# Shaping a minibinder against bacterial phospholipase D

A glutamate projects from a helix of bacterial phospholipase D toward a cluster of arginines on a 79-residue minibinder. Around it, the target offers further acidic side chains, a loop with exposed backbone and some nonpolar surface. Every structure and outcome here is a computational prediction, with no experimental measurement behind it.

Target sequence: MTTFTDSQAVRIDDRDYFDVTLASVEAAKRRIWASLFIYDIRPGQDLEGLVLELTTALIERRQCGVDVRVLMTGHVRTQNIAVANLASGLYLAGAGVPQRRIFSTDAERNGSHAKFAIFDDTAVLGSQNWTDDAFTANIEDAVLLTGSAVHELAAQFLTLWDNGKGLPKNVAR

Starting binder: GKLTLEEVLEKVEKVLKEYVSDEYAKYYLKMIERRAKRPKVEQVTLPVPTKGVLRIKIIKIKREEGEEPIFILEVELEN

Predicted starting complex, target first:
Amino acid sequence: MTTFTDSQAVRIDDRDYFDVTLASVEAAKRRIWASLFIYDIRPGQDLEGLVLELTTALIERRQCGVDVRVLMTGHVRTQNIAVANLASGLYLAGAGVPQRRIFSTDAERNGSHAKFAIFDDTAVLGSQNWTDDAFTANIEDAVLLTGSAVHELAAQFLTLWDNGKGLPKNVAR
Amino acid sequence: GKLTLEEVLEKVEKVLKEYVSDEYAKYYLKMIERRAKRPKVEQVTLPVPTKGVLRIKIIKIKREEGEEPIFILEVELEN
């Protein structure tokens, strides 16, 4: 257990999560590292276009030279999750944003269930997937973090990223 | 040239119709309109996966207070 005496946590109301996250993407100058369980930009699922809006903001920051990285679960237990994350990965890769999927290397189907994003020296950690329901309908909870707690999340992100997989070869063409 | 938002959306729709279904076109246009209306947004970039990559770039030209923004539209297909 690690105690963070120099960190603050500010609760993000569930209806504020999208606006806080979008503003954080737009303000980031150094890095945006997102670790997500479900990331769903398919039109039949992203009904309000909010996930796509957030995604285009990520792409714009990458084009400005910000270190943007997106890590998603490659979890195969639920086919719809695998399809959603692969589609988002294809979109991000086509736009030049580094992305990877993390799989369990064991015979078990325990992929990453983490949901956090790091923006320079702040982070958002919460229950929200990057999906229409999480932004518009679900009861959710999240915190904005500062201080050394962000360093701990960044270290975890890098460990997961190093074990993440790029796109399958047969879909990249 | 310089375009209104309505003219951008009409031109982007015509381009999108050549590459994607009506459902995807409406989806992309909804996002473009939302982004373009945000006061601090200066540019919207939308890559559209096709056989190559259709890149739509919309540059907002800042105007004086009370004036409607105008836009430059760039469309490029990379094979």

The binder's second helix lies against that glutamate, Glu53, and the target loop from Ile41 to Gly49, while its first strand reaches target Glu60 and Tyr91. Each mutant is made from, and compared with, the best design so far, called the template.

## 1. R55Y

What does R55Y do on the binder's second strand?

It ranks better. Binder Arg55 only grazes target Gly94, whereas Tyr55 forms a hydrogen bond to its backbone. The rigid ring may position its hydroxyl more reliably than a flexible arginine positions its tip. Binder Arg38 also gains packing against target Glu53. This mutant becomes the template.

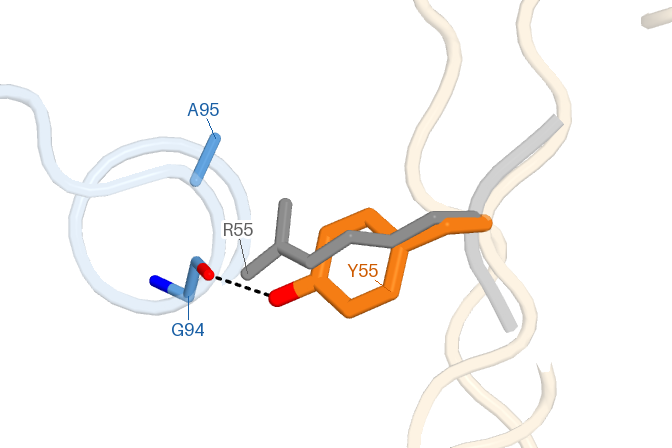
R55Y beside target Gly94 and Ala95, with the old side chain gray, the new one orange and target residues blue. These views use one predicted model apiece and draw its polar contacts as dashes; the discussion ignores those that don't recur across predictions.

## 2. K14E/Y27R/M31L

How does the binder fare with K14E/Y27R/M31L in its helices?

It ranks far worse, and the pose shifts. Binder Arg27 keeps the hydrogen bond to the target's Ile41 backbone and forms a salt bridge with Asp46, but loses the tyrosine's packing against Asp46 and Gly49. Binder Leu31 does not reach target Thr56 as methionine does, and binder Lys30 and Arg34 lose packing too. Position 14 has no lasting contact either way. A looser fit along the second helix is the likely cause, though no single swap is isolated.

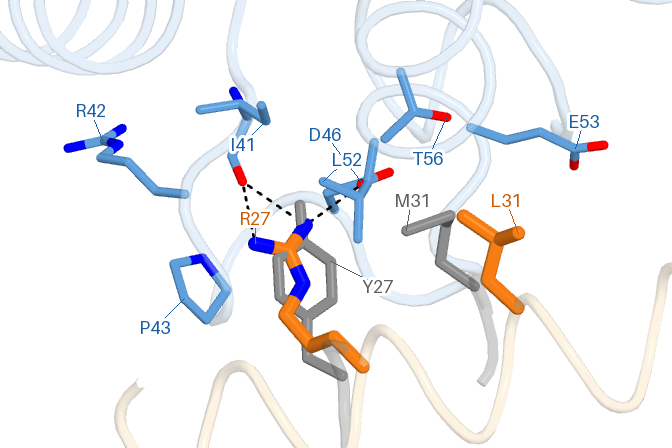
Y27R/M31L among target Ile41, Arg42, Pro43, Asp46, Leu52, Glu53 and Thr56.

## 3. R34S/R38K/Y55I

Where does R34S/R38K/Y55I stand against the template?

This mutant ranks worse. On the binder's second helix, Arg34 hydrogen-bonds to the target's Glu48 backbone, rests against Leu50 and pairs with Glu53; the short serine does none of this. In the following loop, binder Lys38 keeps a salt bridge to Glu53 but loses the arginine's packing, while Ile55 cannot hydrogen-bond to target Gly94. Together these losses seem to outweigh new contacts, including a hydrogen bond from binder Tyr28 to target Tyr91.

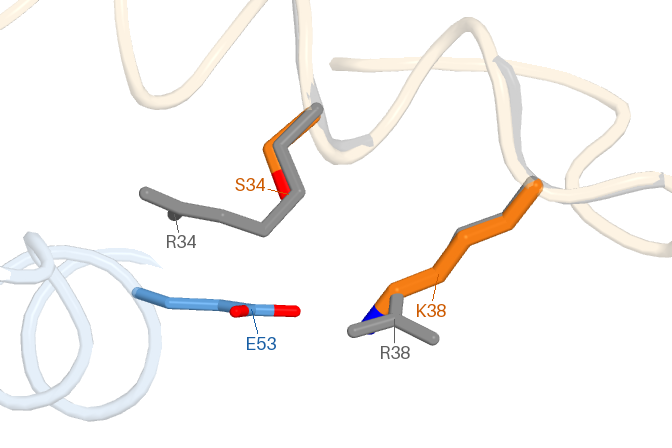
R34S/R38K near target Glu53, with the old binder overlaid on the new pose.

## 4. K11E/P49K

What follows from K11E/P49K, on the binder's first helix and first strand?

The pair ranks better, and both swaps join the template. The contacts do not explain why: position 11 has no stable target partner, and Lys49 gives up the proline's contact with target Tyr91. An effect on the binder's own fold or charge distribution is possible.

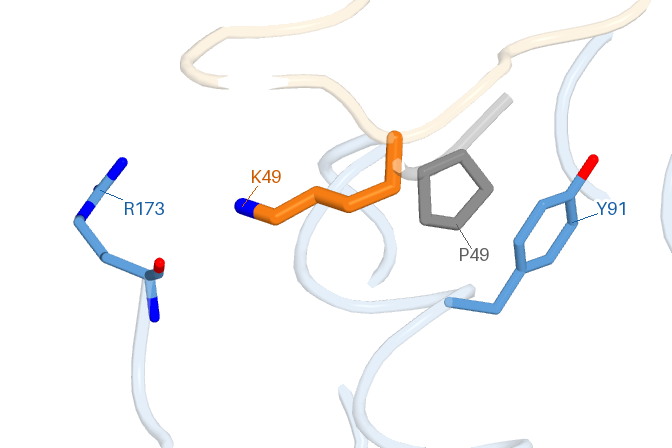
P49K with target Tyr91 and Arg173.

## 5. Y28S/K30H

How does the binder respond to Y28S/K30H on its second helix?

It ranks far worse, with no reliable placement on the target. In the template, binder Tyr28 covers target Leu52, and binder Lys30 hydrogen-bonds to the target's Leu47 backbone and pairs with Glu48. Serine offers little nonpolar surface, and histidine is shorter than lysine and mostly uncharged, so either swap could be responsible.

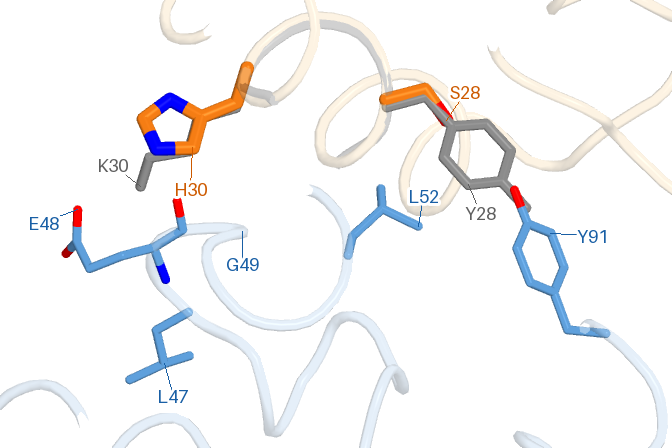
Y28S/K30H overlaid on the template's pose, with target Leu47, Glu48, Gly49, Leu52 and Tyr91.

## 6. E23L/Y55E

What is the effect of E23L/Y55E?

The result ranks far worse. On the binder's second helix, Leu23 touches target Pro43 just as the glutamate does. Binder Tyr55 only skims the target in this template, and Glu55 actually adds a hydrogen bond to target Gln63. However, binder Tyr27 and Pro47 lose packing against target Ile41 and Tyr91, respectively. A new negative charge near an acidic site may be unfavorable, but the contacts hardly account for so large a drop.

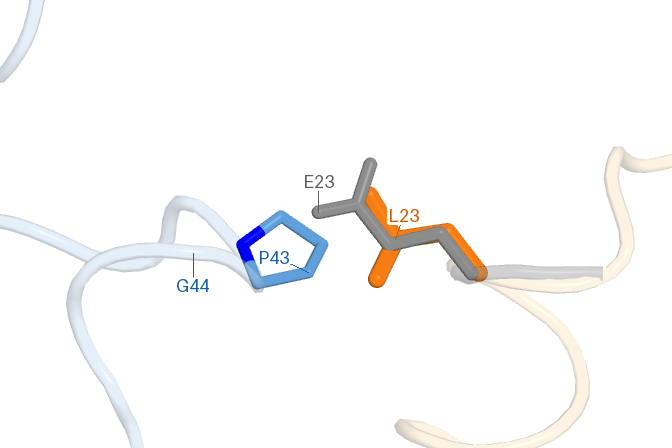
E23L beside target Pro43 and Gly44.

## 7. E23L/K30R/V41Y

How does E23L/K30R/V41Y compare?

It ranks far worse, and its position on the target is uncertain. Binder Arg30 preserves the charge, but its broader tip may fit poorly at target Leu47 and Glu48. Binder Tyr41 adds bulk to a loop where valine merely brushes target Glu26. E23L now appears in two sharply poorer mutants, which makes it suspect without isolating it.

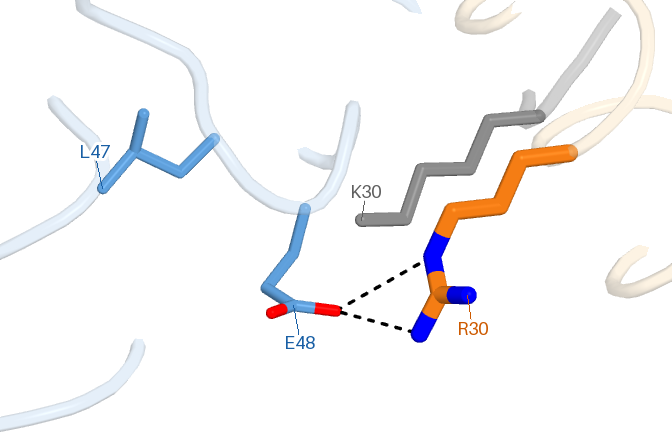
K30R beside target Leu47 and Glu48.

## 8. P47L

What happens with P47L alone, on the binder's first strand?

Leucine ranks worse. Binder Pro47 nestles among target Ile59, Tyr91 and Ala95, with a backbone hydrogen bond to Tyr91. Leu47 retains all of this except the contact with Ile59. Both residues are nonpolar, so the compact ring probably matches the shape of this patch better.

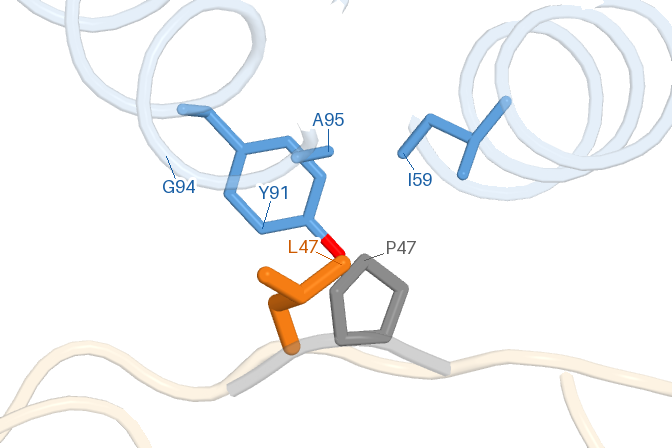
P47L among target Ile59, Tyr91, Gly94 and Ala95.

## 9. P47L/K51D

Where does P47L/K51D land, with its added loop swap?

The combination also ranks worse. Binder Leu47 keeps its backbone hydrogen bond but now packs only against target Ala95. Binder Tyr27 loses packing with target Ile41, and binder Lys30 loses its salt bridge to target Glu48. Position 51 makes no persistent contact, and P47L could explain the decline by itself.

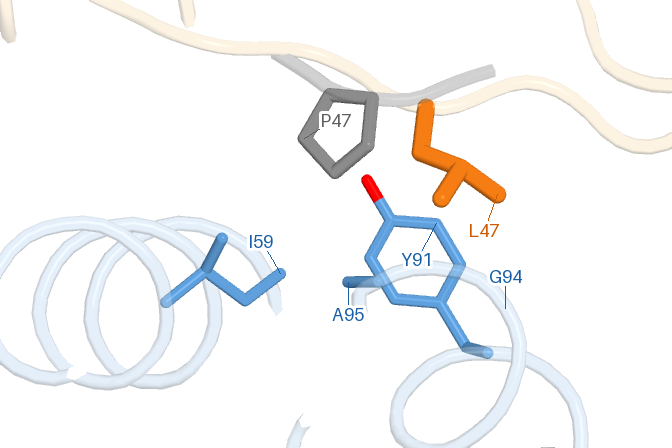
P47L in the double mutant, with target Ile59, Tyr91, Gly94 and Ala95.

## 10. V44K

What does V44K bring to the binder's first strand?

It ranks far worse and yields no dependable pose. Binder Val44 lies at the edge of target Glu60's reach, so lysine might seem a natural partner for that acid. Yet valine's branched side chain favors strands and may support the binder's core. Disrupted folding is a plausible explanation, since the faint target contact offers none.

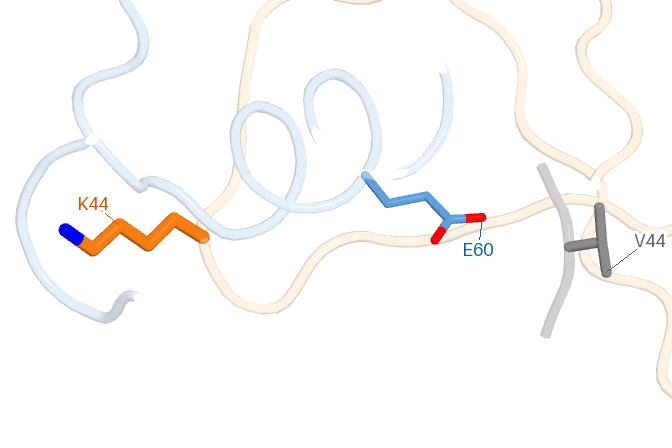
V44K overlaid on the template's pose, near target Glu60.

## 11. T4S

How does T4S affect the design?

It ranks about the same, so the template keeps Thr4. The swap removes a methyl group and preserves a hydroxyl in a binder loop where neither residue engages the target.

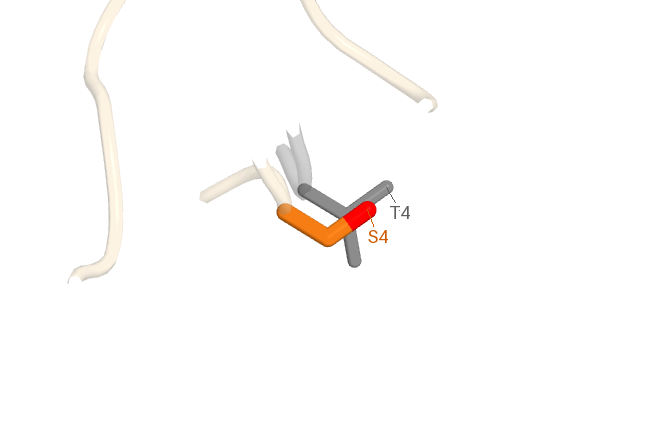
T4S, with no target residue near enough to draw.

## 12. A36L/K51D/L77I

What comes of A36L/K51D/L77I, in the binder's second helix, a loop and the third strand?

This mutant ranks better and becomes the template. None of these positions holds a target contact before or after, so the cause is unclear. Leu36 and Ile77 might improve internal packing, but no swap can be credited separately. K51D, seen earlier in a poorer mutant, is at least compatible with a gain.

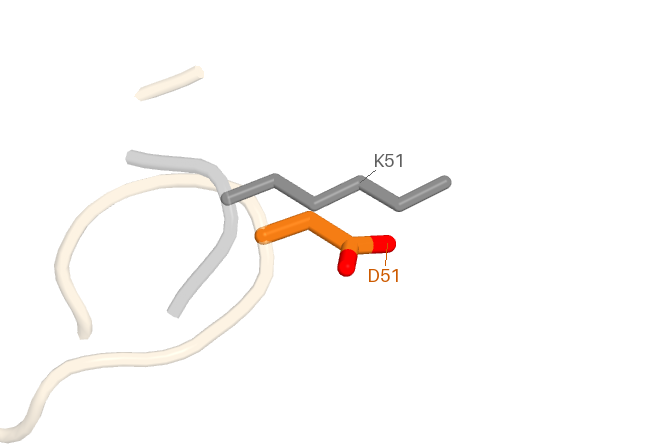
K51D, with no target residue close enough to show.

## 13. R35E/L46G

How does the new template take R35E/L46G?

The mutant ranks far worse, with no trustworthy arrangement of the complex. Binder Arg35 forms salt bridges with target Glu26 and Glu53, which would probably repel a glutamate. Binder Leu46 scarcely meets the target, but glycine there could loosen the first strand, so both swaps may contribute.

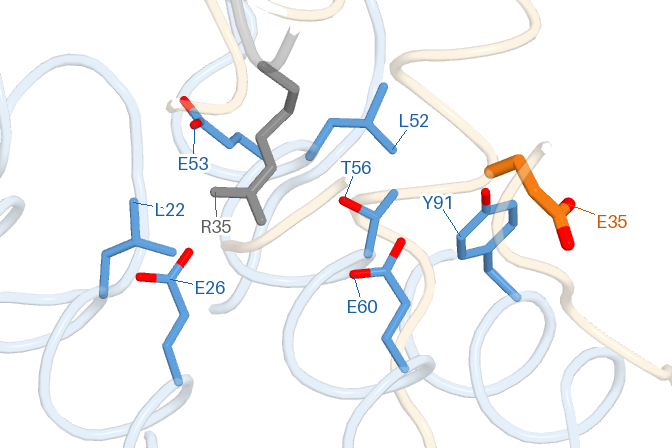
R35E overlaid on the template's pose, among target residues including Glu26, Glu53 and Glu60.

## 14. R34Y/P47W/V53F

What do the aromatic swaps R34Y/P47W/V53F produce?

Together they rank far worse, leaving the pose unresolved. Binder Tyr34 cannot replace arginine's salt bridge to target Glu53. Binder Trp47 may crowd the patch that proline fits, and Phe53 may be too large where valine rests against target Gly94. Their individual effects cannot be separated.

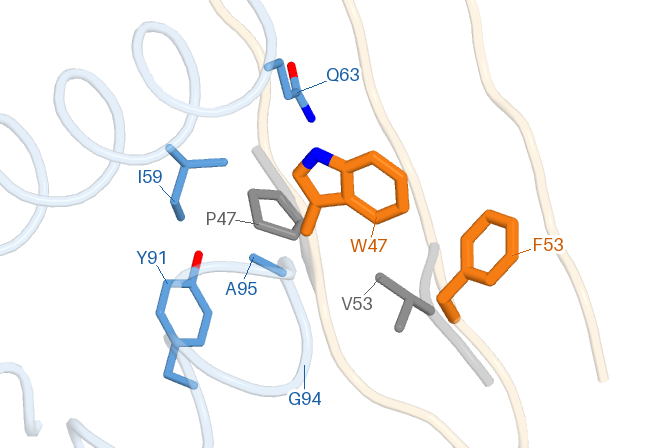
P47W/V53F overlaid on the template's pose, with target Ile59, Gln63, Tyr91, Gly94 and Ala95.

## 15. P47L

How does P47L fare in the updated template?

Again it ranks worse. Binder Leu47 keeps the backbone hydrogen bond to target Tyr91 and the contact with Ala95, but loses packing against Ile59 and Tyr91. Binder Tyr27 also stops packing against target Ile41. Every leucine variant here lacks the Ile59 contact, supporting the idea that proline's shape matters.

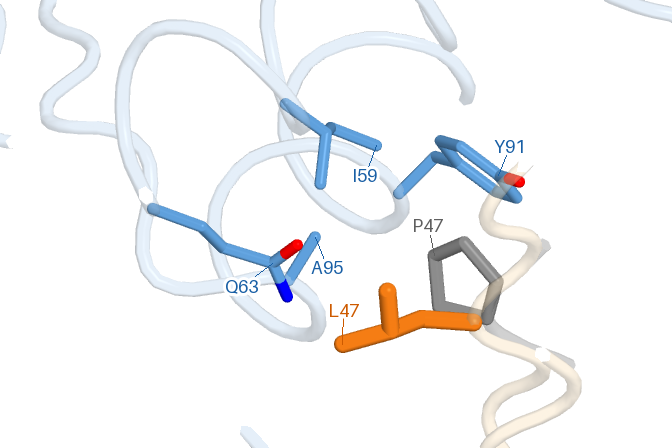
P47L beside target Ile59, Gln63, Tyr91 and Ala95.

## What the target wants

The best design is mutant 12, which carries K11E/A36L/P49K/K51D/R55Y/L77I. It ranks far better than the start, and its interface is predicted with confidence.

Final binder: GKLTLEEVLEEVEKVLKEYVSDEYAKYYLKMIERRLKRPKVEQVTLPVKTDGVLYIKIIKIKREEGEEPIFILEVEIEN

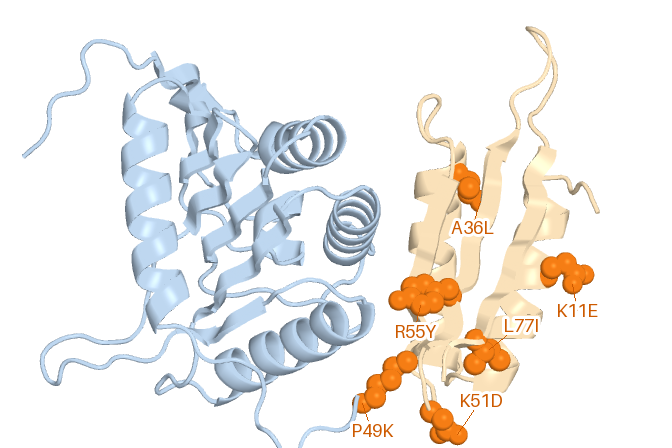
The final complex, with the target pale blue, the binder pale orange and side chains that differ from the start as orange spheres.

The predictions favor a binder helix that combines nonpolar packing with long, positive side chains. Binder Tyr24 and Tyr27 lie against target Pro43, with Tyr27 also hydrogen-bonding to that loop, while binder Tyr28 and Met31 cover target Leu52. Binder Lys30 pairs with target Glu48, and binder Arg34, Arg35 and Arg38 converge on target Glu53. On the first strand, the models favor compact Pro47 against target Ile59, Tyr91 and Ala95, alongside a backbone hydrogen bond from binder Thr45 to target Glu60.

The predicted gains all leave these residues intact and come from swaps at the rim or away from the interface. Single swaps argue against leucine at binder position 47 and lysine at 44. Combined swaps suggest, less directly, avoiding shorter contact side chains on the helix, acids facing the target's glutamates and bulky aromatics at the Tyr91 patch.